# A nanobody on the helical surface of a DUF222 protein

The surface this nanobody covers belongs to a DUF222 domain-containing protein from Actinomadura. It comprises a helix carrying both polar and hydrophobic side chains, the loop that follows it, and a neighbouring helical stretch nearer the N-terminus. Every structure and every effect on binding described here is computed, not measured.

The target sequence: MAQAETQPPDSDPHLADELKNEAADWLVGLALRCDDRGYVERWCLRIGNGLPPGHPLLGLSALCVGHLSRRFGVVSDEARALVEELAARCERDPSDVDGNALSGLEDVHSYAPRRP

The starting nanobody: QVQLAETGGGLVQPGGARTLSCAASESISNMIFLGWYRQAPGKPRELVAEIYNNGSVNYGDSLKGRFTISRDNAANTVNLQMNNLAPEDTALYYCNALDLVSFRLFDYWGQGTQVTVSS

The two are predicted to dock like this:
């Protein structure tokens, strides 16, 4: 798979079916290898805003934004807000959002800090 | 299998308004997101709007605040209010929904409804 993926695919079930059987591995793979930061952020936002309390993909979506911050040095305001909210939910109730959200927040703060 | 059916398309004059509606064959209450995409002839499909299960929204970059997405879980619909329409908004508009079951993503699309803005 080429690192320089320049255009996001449409939401096409045939294009991603085998990866969608393992949604966690698929999302991590995007965060580590896809060069379209905006596309990966959109999927993190979809998953992190779309799942019920306790779902392990909630924390994972925040962790993946952390991966993007390490790779690109920047994340969107929307992706940052997602990670901040998920981390706050973890702090209030770790059974709601797991500790991956705190790891994601650490990465965002370390690698994509807000400009003062 | 979820089926999505769009209504509300048609011809509209420049500056006009239109509401598109999408009815789902199954409950939308637990969908990860619902959304609208559009495709003009010869162009790639582009995001118009998405609304997530927690109520957050995301709009495509080129819409200039003219469009508003909303969902009605009781009516099992997602709606797109379009204002101040221009010829560049002419496109086939598709309803889209994403569901997650047992760590598998399921992506559903409607057949589309045409919006044509006269020039």
């Amino acid at each position: 798979m080429a690192q320089a993926e320049t255009q996001p695919p449409d939401s096409d079930p045939h294009l991603a079916d085998e990866l969608k059987n393992e949604a966690a591995d698929w999302l991590v793979g995007l965060a580590l290898r896809c060069d379209d930061r905006g596309y990966v952020e959109r999927w993190c936002l979809r998953i992190g805003n779309g799942l019920p309390p306790g779902h392990p993909l909630l924390g994972l979506s925040a962790l993946c934004v952390g991966h993007l911050s390490r790779r690109f040095g920047v994340v969107s305001d929307e992706a940052r807000a997602l990670v901040e909210e998920l981390a706050a939910r973890c702090e209030r109730d770790p059974s709601d959002v797991d500790g991956n959200a705190l790891s994601g927040l650490e990465d965002v703060h370390s690698y994509a800090p807000r400009r003062p | 299998q979820v089926q999505l059916a769009e209504t509300g398309g048609g011809l509209v004059q420049p500056g006009g308004a239109r509401t598109l509606s999408c009815a789902a064959s199954e409950s939308i209450s637990n969908m990860i997101f619902l959304g609208w995409y559009r495709q003009a002839p010869g162009k790639p499909r582009e995001l118009v709007a998405e609304i997530y299960n927690n109520g957050s929204v995301n709009y495509g970059d080129s819409l200039k605040g003219r469009f508003t997405i909303s969902r009605d879980n009781a009516a099992n619909t997602v709606n797109l209010q379009m204002n101040n329409l221009a010829p560049e908004d002419t496109a086939l508009y598709y309803c889209n929904a994403l569901d997650l079951v047992s760590f598998r993503l399921f992506d559903y699309w409607g057949q589309g409804t045409q919006v044509t803005v006269s020039s």

Numbering runs sequentially along each chain, without an antibody scheme. At the start, target Arg46 is surrounded by binder Ile32, Phe33, Tyr37, Glu50 and Tyr52. CDR2 also covers target Asn49 and Gly50, while CDR3 lies across a largely hydrophobic area that includes target Ala23, Trp26, Trp43 and Leu57. Each variant is compared with the reference, the best design so far, initially the starting nanobody.

## CDR1 and CDR2 around target Asn49 and Gly50

The first change, p.Asn54Leu, replaces a CDR2 residue that rests against target Asn49 and hydrogen-bonds to it through both backbone and side chain. The predicted consequence is greatly weakened binding. No reliable pose emerges. Leucine is close to asparagine in size, so the missing polar amide is a likely cause.

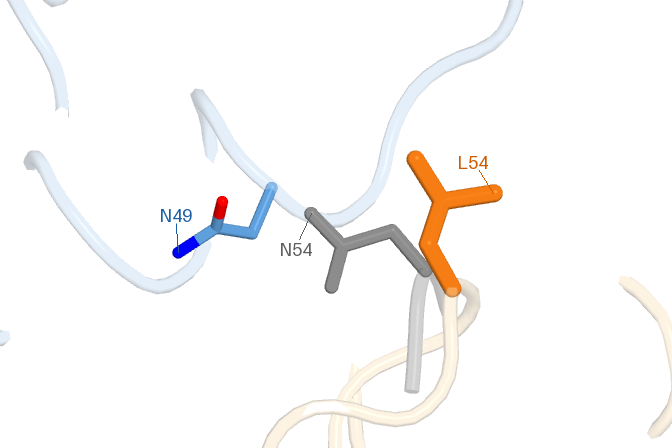
Binder p.Asn54Leu beside target Asn49, with the old side chain gray, the new one orange and the target's residues blue. In every panel, a dashed line is a polar contact in that particular model; the text goes by what most predictions agree on, which may be fewer bonds.

With p.Tyr52Gln, CDR2 exchanges a ring lying against target Arg46 and Asn49 for a flexible amide. The change severely compromises predicted affinity. The nanobody cannot be placed with confidence, perhaps because glutamine offers the arginine no broad, flat surface.

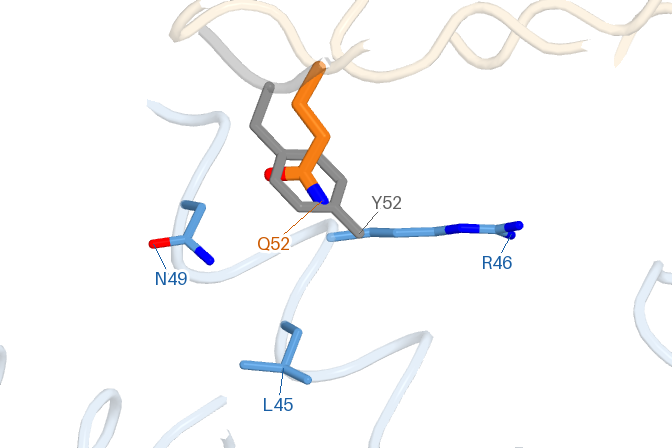
Binder p.Tyr52Gln with target Leu45, Arg46 and Asn49.

In CDR1, Ile32 touches target Arg46, Gly50 and Leu51. When it comes to p.Ile32Trp, modelled binding gets much worse. There is no convincing pose. Glycine lets a partner come very close to the helix, and an indole is probably too bulky for that approach.

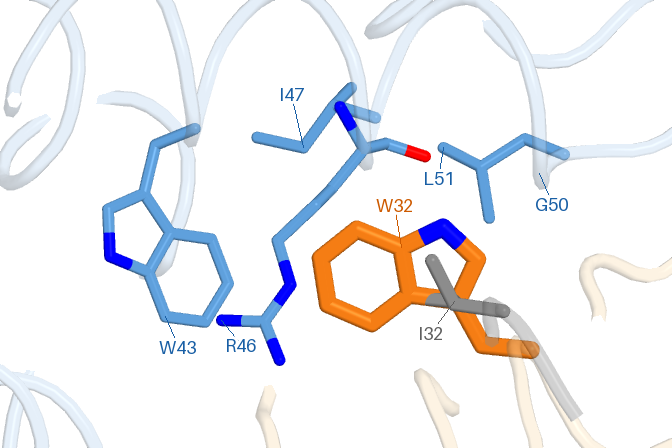
Binder p.Ile32Trp with target Trp43, Arg46, Ile47, Gly50 and Leu51.

Next, p.Asn53Pro alters the CDR2 residue that sits on target Gly50. The computed consequence is weakened binding. Proline still touches Gly50, and binder Leu105 picks up target Glu18, but binder Asn54 loses its whole hold on Asn49. Proline's restricted backbone plausibly pulls its neighbour out of register.

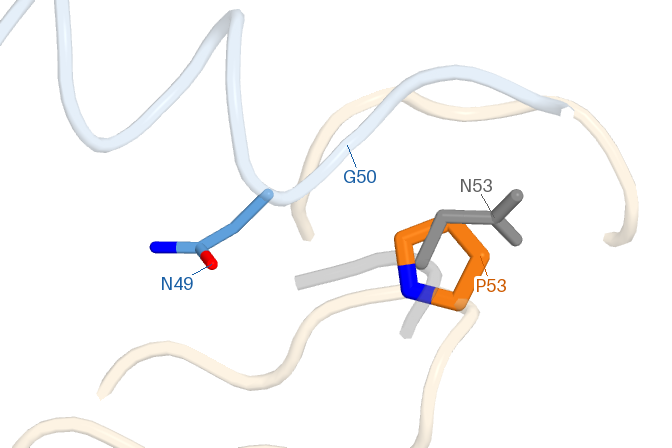
Binder p.Asn53Pro with target Asn49 and Gly50.

The p.Asn54Lys variant puts a long, positive side chain in place of the amide bonded to target Asn49. This sharply compromises expected affinity. No dependable complex results, and lysine seems a poor substitute for a short group that both donates and accepts hydrogen bonds.

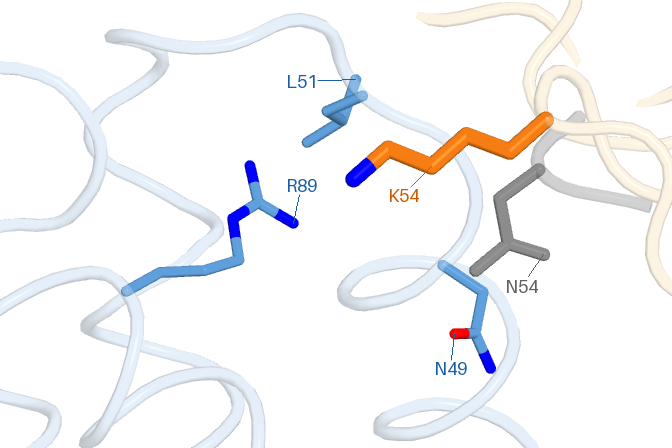
Binder p.Asn54Lys with target Asn49, Leu51 and Arg89.

In p.Asn54Gln, the amide that meets target Asn49 stays, one methylene farther out. Here predicted binding gets far worse. The pose is again uncertain, which suggests that reach matters as well as chemistry.

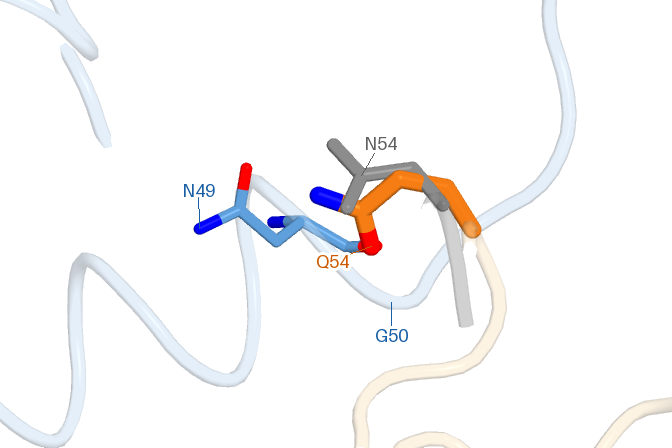
Binder p.Asn54Gln with target Asn49 and Gly50.

The p.Ile32Leu change moves the branch point of the side chain lying on target Arg46, Gly50 and Leu51. The consequence in the model is weaker binding. The pose shifts, and Leu32 keeps Gly50 and Leu51 but trades Arg46 for Ile47. In CDR3, Leu100 leaves target His55 and Leu105 leaves target Ala23, so a small difference in shape appears to carry across the interface.

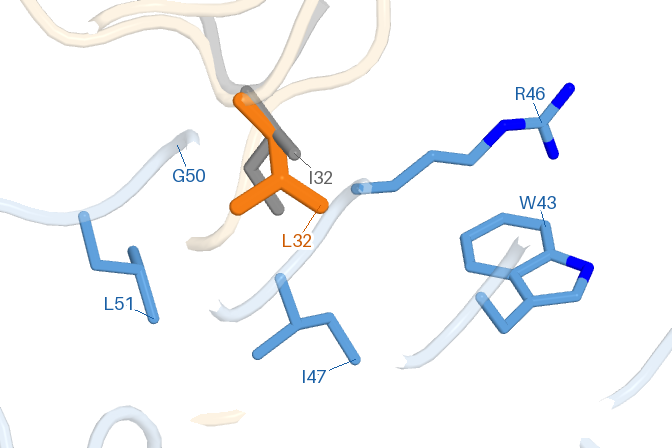
Binder p.Ile32Leu with target Trp43, Arg46, Ile47, Gly50 and Leu51.

With p.Asn54Gly, the side chain that engages target Asn49 is removed altogether. The change cuts predicted affinity heavily. Glycine could in principle keep the backbone hydrogen bond, yet no trustworthy pose is found, so the backbone alone is probably insufficient.

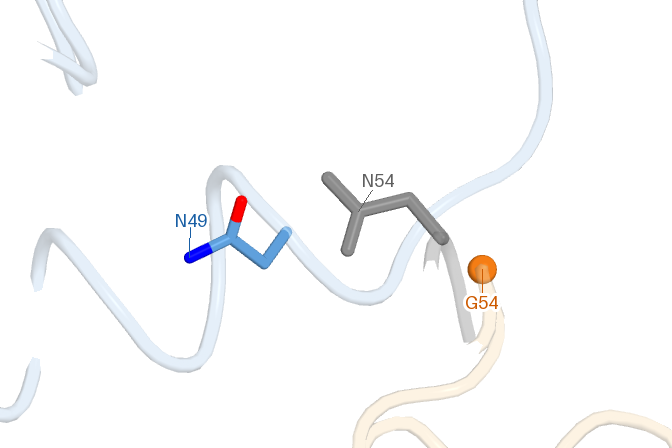
Binder p.Asn54Gly with target Asn49.

## The polar contacts at target Arg46 and Asn49

Binder Glu50, in CDR2, forms a salt bridge with target Arg46, and p.Glu50Gln keeps its shape while removing the charge. Computed binding gets much worse. Gln50 makes no stable contact, the pose moves, and framework Tyr37 loses its hydrogen bond to Arg46. The charge pair likely holds the arginine where other binder residues can meet it.

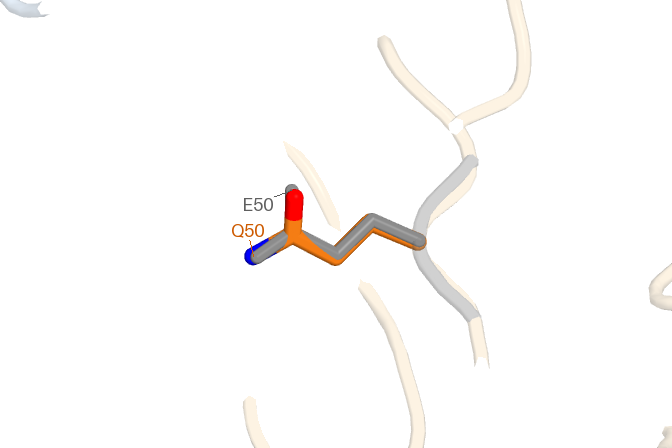
Binder p.Glu50Gln, with the old binder laid onto the new pose and no target residue close enough to draw.

The p.Asn54His variant offers a polar ring in place of the amide bonded to target Asn49. The expected consequence is much weaker binding. The complex cannot be modelled reliably. Histidine can form hydrogen bonds, but presumably not with asparagine's geometry.

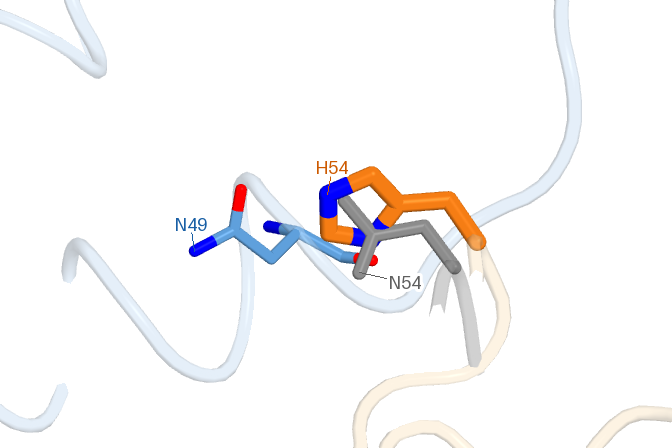
Binder p.Asn54His with target Asn49.

In p.Glu50Pro, proline replaces the acidic partner of target Arg46. The change badly compromises modelled affinity. No credible pose remains; the charge is gone, and proline may also distort the binder's strand. The starting nanobody is still the reference.

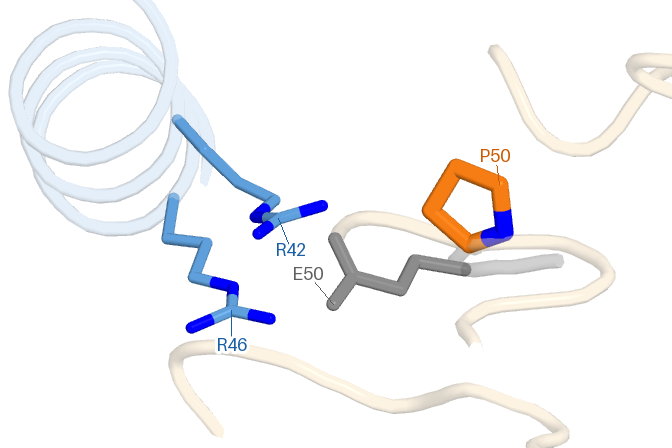
Binder p.Glu50Pro, laid onto the earlier design's pose, with target Arg42 and Arg46.

## The CDR3 surface and the adjoining helix

Leu105 in CDR3 lies against target Ala23 and Trp26. Now, with p.Leu105Phe, predicted binding gets better. Phenylalanine keeps those partners and reaches target Trp43 and Ile47, while the pose adjusts and binder Trp109 meets target His14. The larger ring seems to fill a hydrophobic hollow that leucine only partly occupies. This variant becomes the reference.

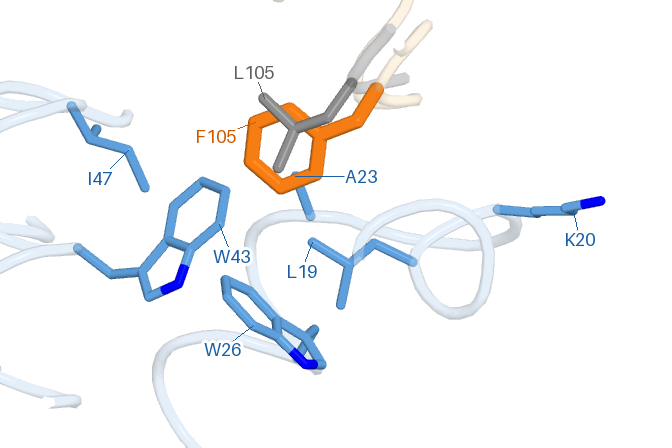
Binder p.Leu105Phe with target Leu19, Lys20, Ala23, Trp26, Trp43 and Ile47.

In this reference, binder Glu50 lies against target Arg46 as well as pairing with its charge, and p.Glu50Asp shortens it. The predicted consequence is weakened binding. The salt bridge survives without the packing, and in a shifted pose binder Tyr52 gains target Leu45 while binder Trp109 loses His14. Glutamate's extra length probably gives the closer fit.

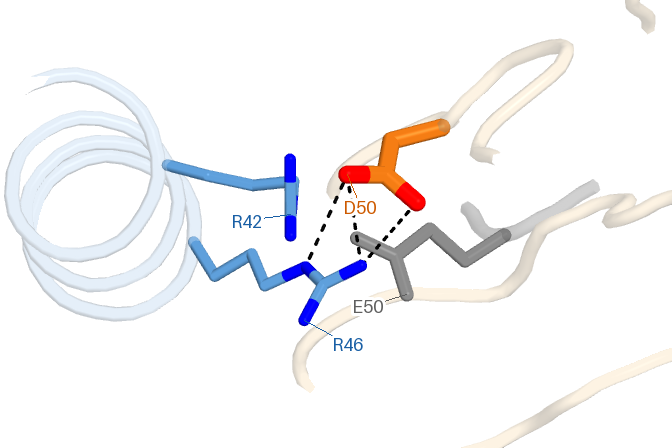
Binder p.Glu50Asp with target Arg42 and Arg46.

Binder Ile32 now rests on target Gly50 and Leu51, and p.Ile32His puts a polar ring there. The change strongly compromises computed affinity. No clear pose is obtained. Together with the tryptophan and leucine variants, this suggests a site suited to isoleucine's particular nonpolar shape.

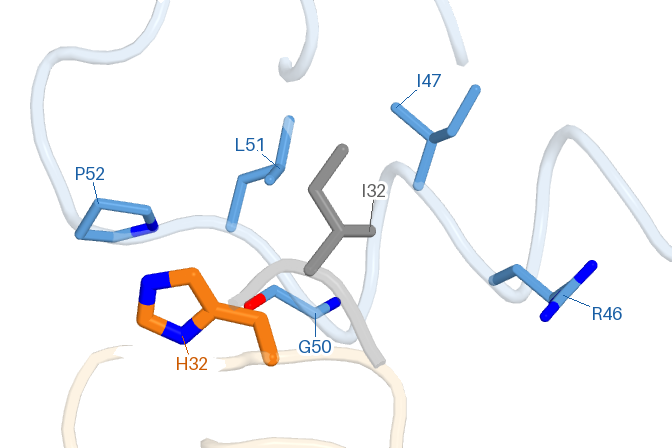
Binder p.Ile32His with target Arg46, Ile47, Gly50, Leu51 and Pro52.

Phe103 in CDR3 touches target His55, Pro56 and Leu57, and its backbone hydrogen-bonds to that of Ala23. When it comes to p.Phe103Met, modelled binding gets better. Methionine keeps the backbone bond and Leu57, gives up His55 and Pro56, and meets target Glu22. Binder Trp109 loses target His14, so that contact appears dispensable. A flexible chain may settle here more easily than a ring, although the contacts alone do not explain the gain. The reference now carries Met103 and Phe105.

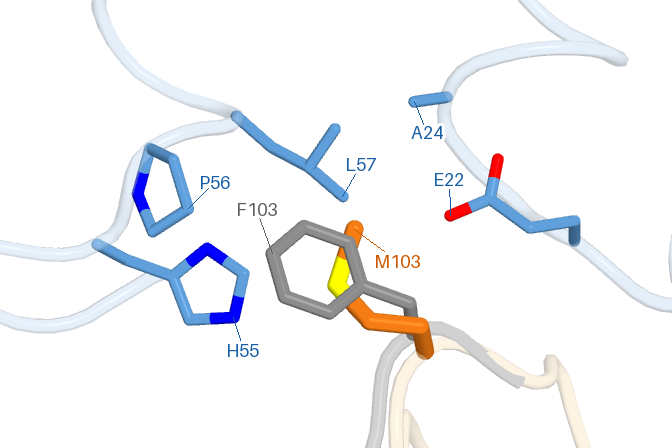
Binder p.Phe103Met with target Glu22, Ala24, His55, Pro56 and Leu57.

## CDR2 along the target helix

The p.Tyr52Thr change puts a small hydroxyl-bearing residue where the ring lies on target Arg46 and Asn49. The computed consequence is weaker binding. Thr52 touches Asn49 and hydrogen-bonds to its backbone, and binder Ser56 also meets Asn49, but position 52 no longer covers Arg46. As with glutamine, losing the ring against the arginine is the likely cost.

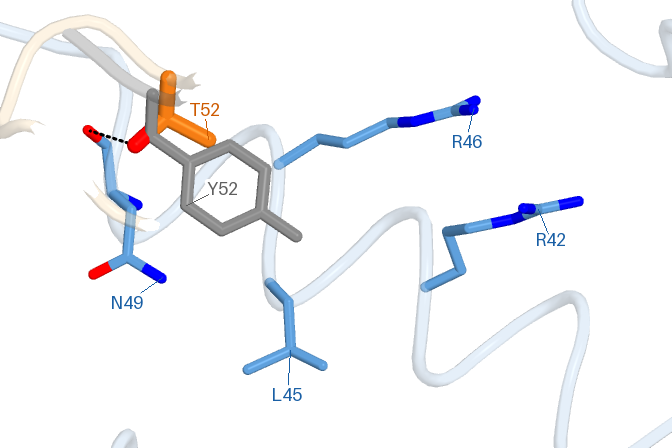
Binder p.Tyr52Thr with target Arg42, Leu45, Arg46 and Asn49.

Then p.Glu50Asp comes up again, now alongside Met103, shortening the residue that both touches target Arg46 and pairs with its charge. The change greatly compromises predicted affinity. Aspartate again keeps the salt bridge and loses the packing. The contacts do not show why the penalty is larger in this background.

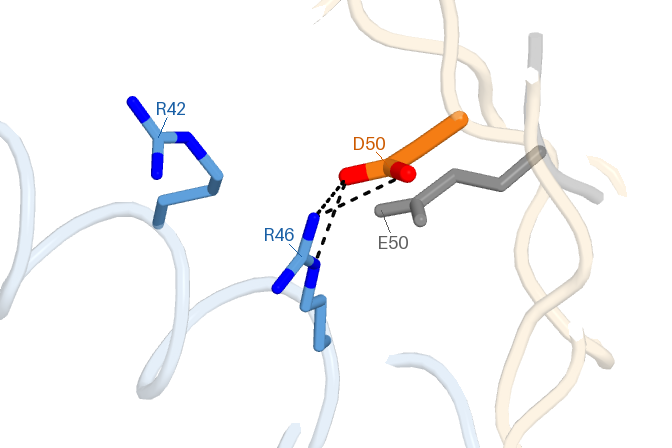
Binder p.Glu50Asp beside target Arg42 and Arg46.

Binder Asn53 touches only target Gly50, and p.Asn53Arg gives it a long, charged side chain. Expected binding gets better. With a shift in pose, Arg53 lies along target Gly50, Leu51 and Pro52, and binder Asn54 keeps its bonds to Asn49. No salt bridge appears for the new arginine, so the benefit probably comes from added packing on the loop. This variant becomes the reference.

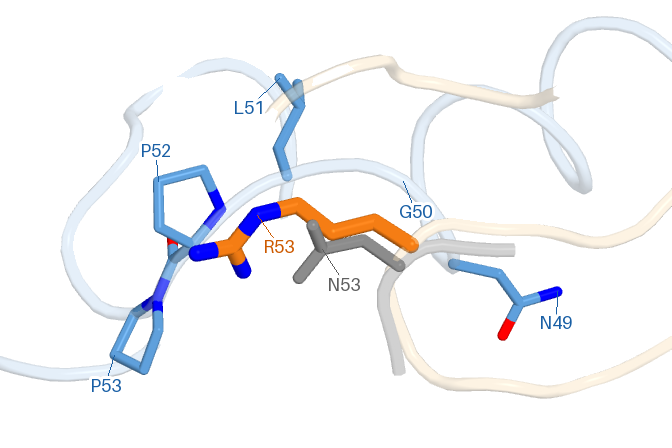
Binder p.Asn53Arg with target Asn49, Gly50, Leu51, Pro52 and Pro53.

## The whole interface

The best design combines p.Asn53Arg, p.Phe103Met and p.Leu105Phe. It is predicted to bind far better than the starting nanobody, and its interface is modelled with confidence.

Its sequence: QVQLAETGGGLVQPGGARTLSCAASESISNMIFLGWYRQAPGKPRELVAEIYRNGSVNYGDSLKGRFTISRDNAANTVNLQMNNLAPEDTALYYCNALDLVSMRFFDYWGQGTQVTVSS

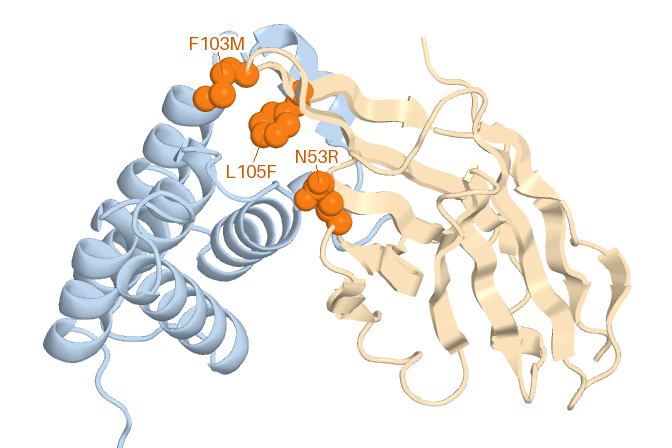
The whole final complex, with the target pale blue, the binder pale orange and the side chains that differ from the start as orange spheres.

The predictions favor a binder that fits closely around target Arg46 and Asn49. For Arg46, that means both the charge and the length of Glu50, the ring of Tyr52, and support from Phe33 and Tyr37. For Asn49, it means asparagine at binder position 54, where no replacement tried comes close. Beside them, the compact, nonpolar Ile32 suits target Gly50 and Leu51.

Around that centre, the predictions favor an aromatic residue at binder position 105 against target Trp26, Trp43 and Ile47, a flexible hydrophobic one at 103 that keeps the backbone bond to target Ala23, and a long side chain at 53 that reaches target Pro52. Binder Leu98 and Leu100 add hydrophobic contacts but are untested, as is Asp107, which sits near the like charge of target Asp17. The changes to avoid, by the same predictions, are proline at binder position 50 or 53, a neutral or shorter residue at 50, loss of the ring at 52, a ring or altered branching at 32, and replacement of Asn54.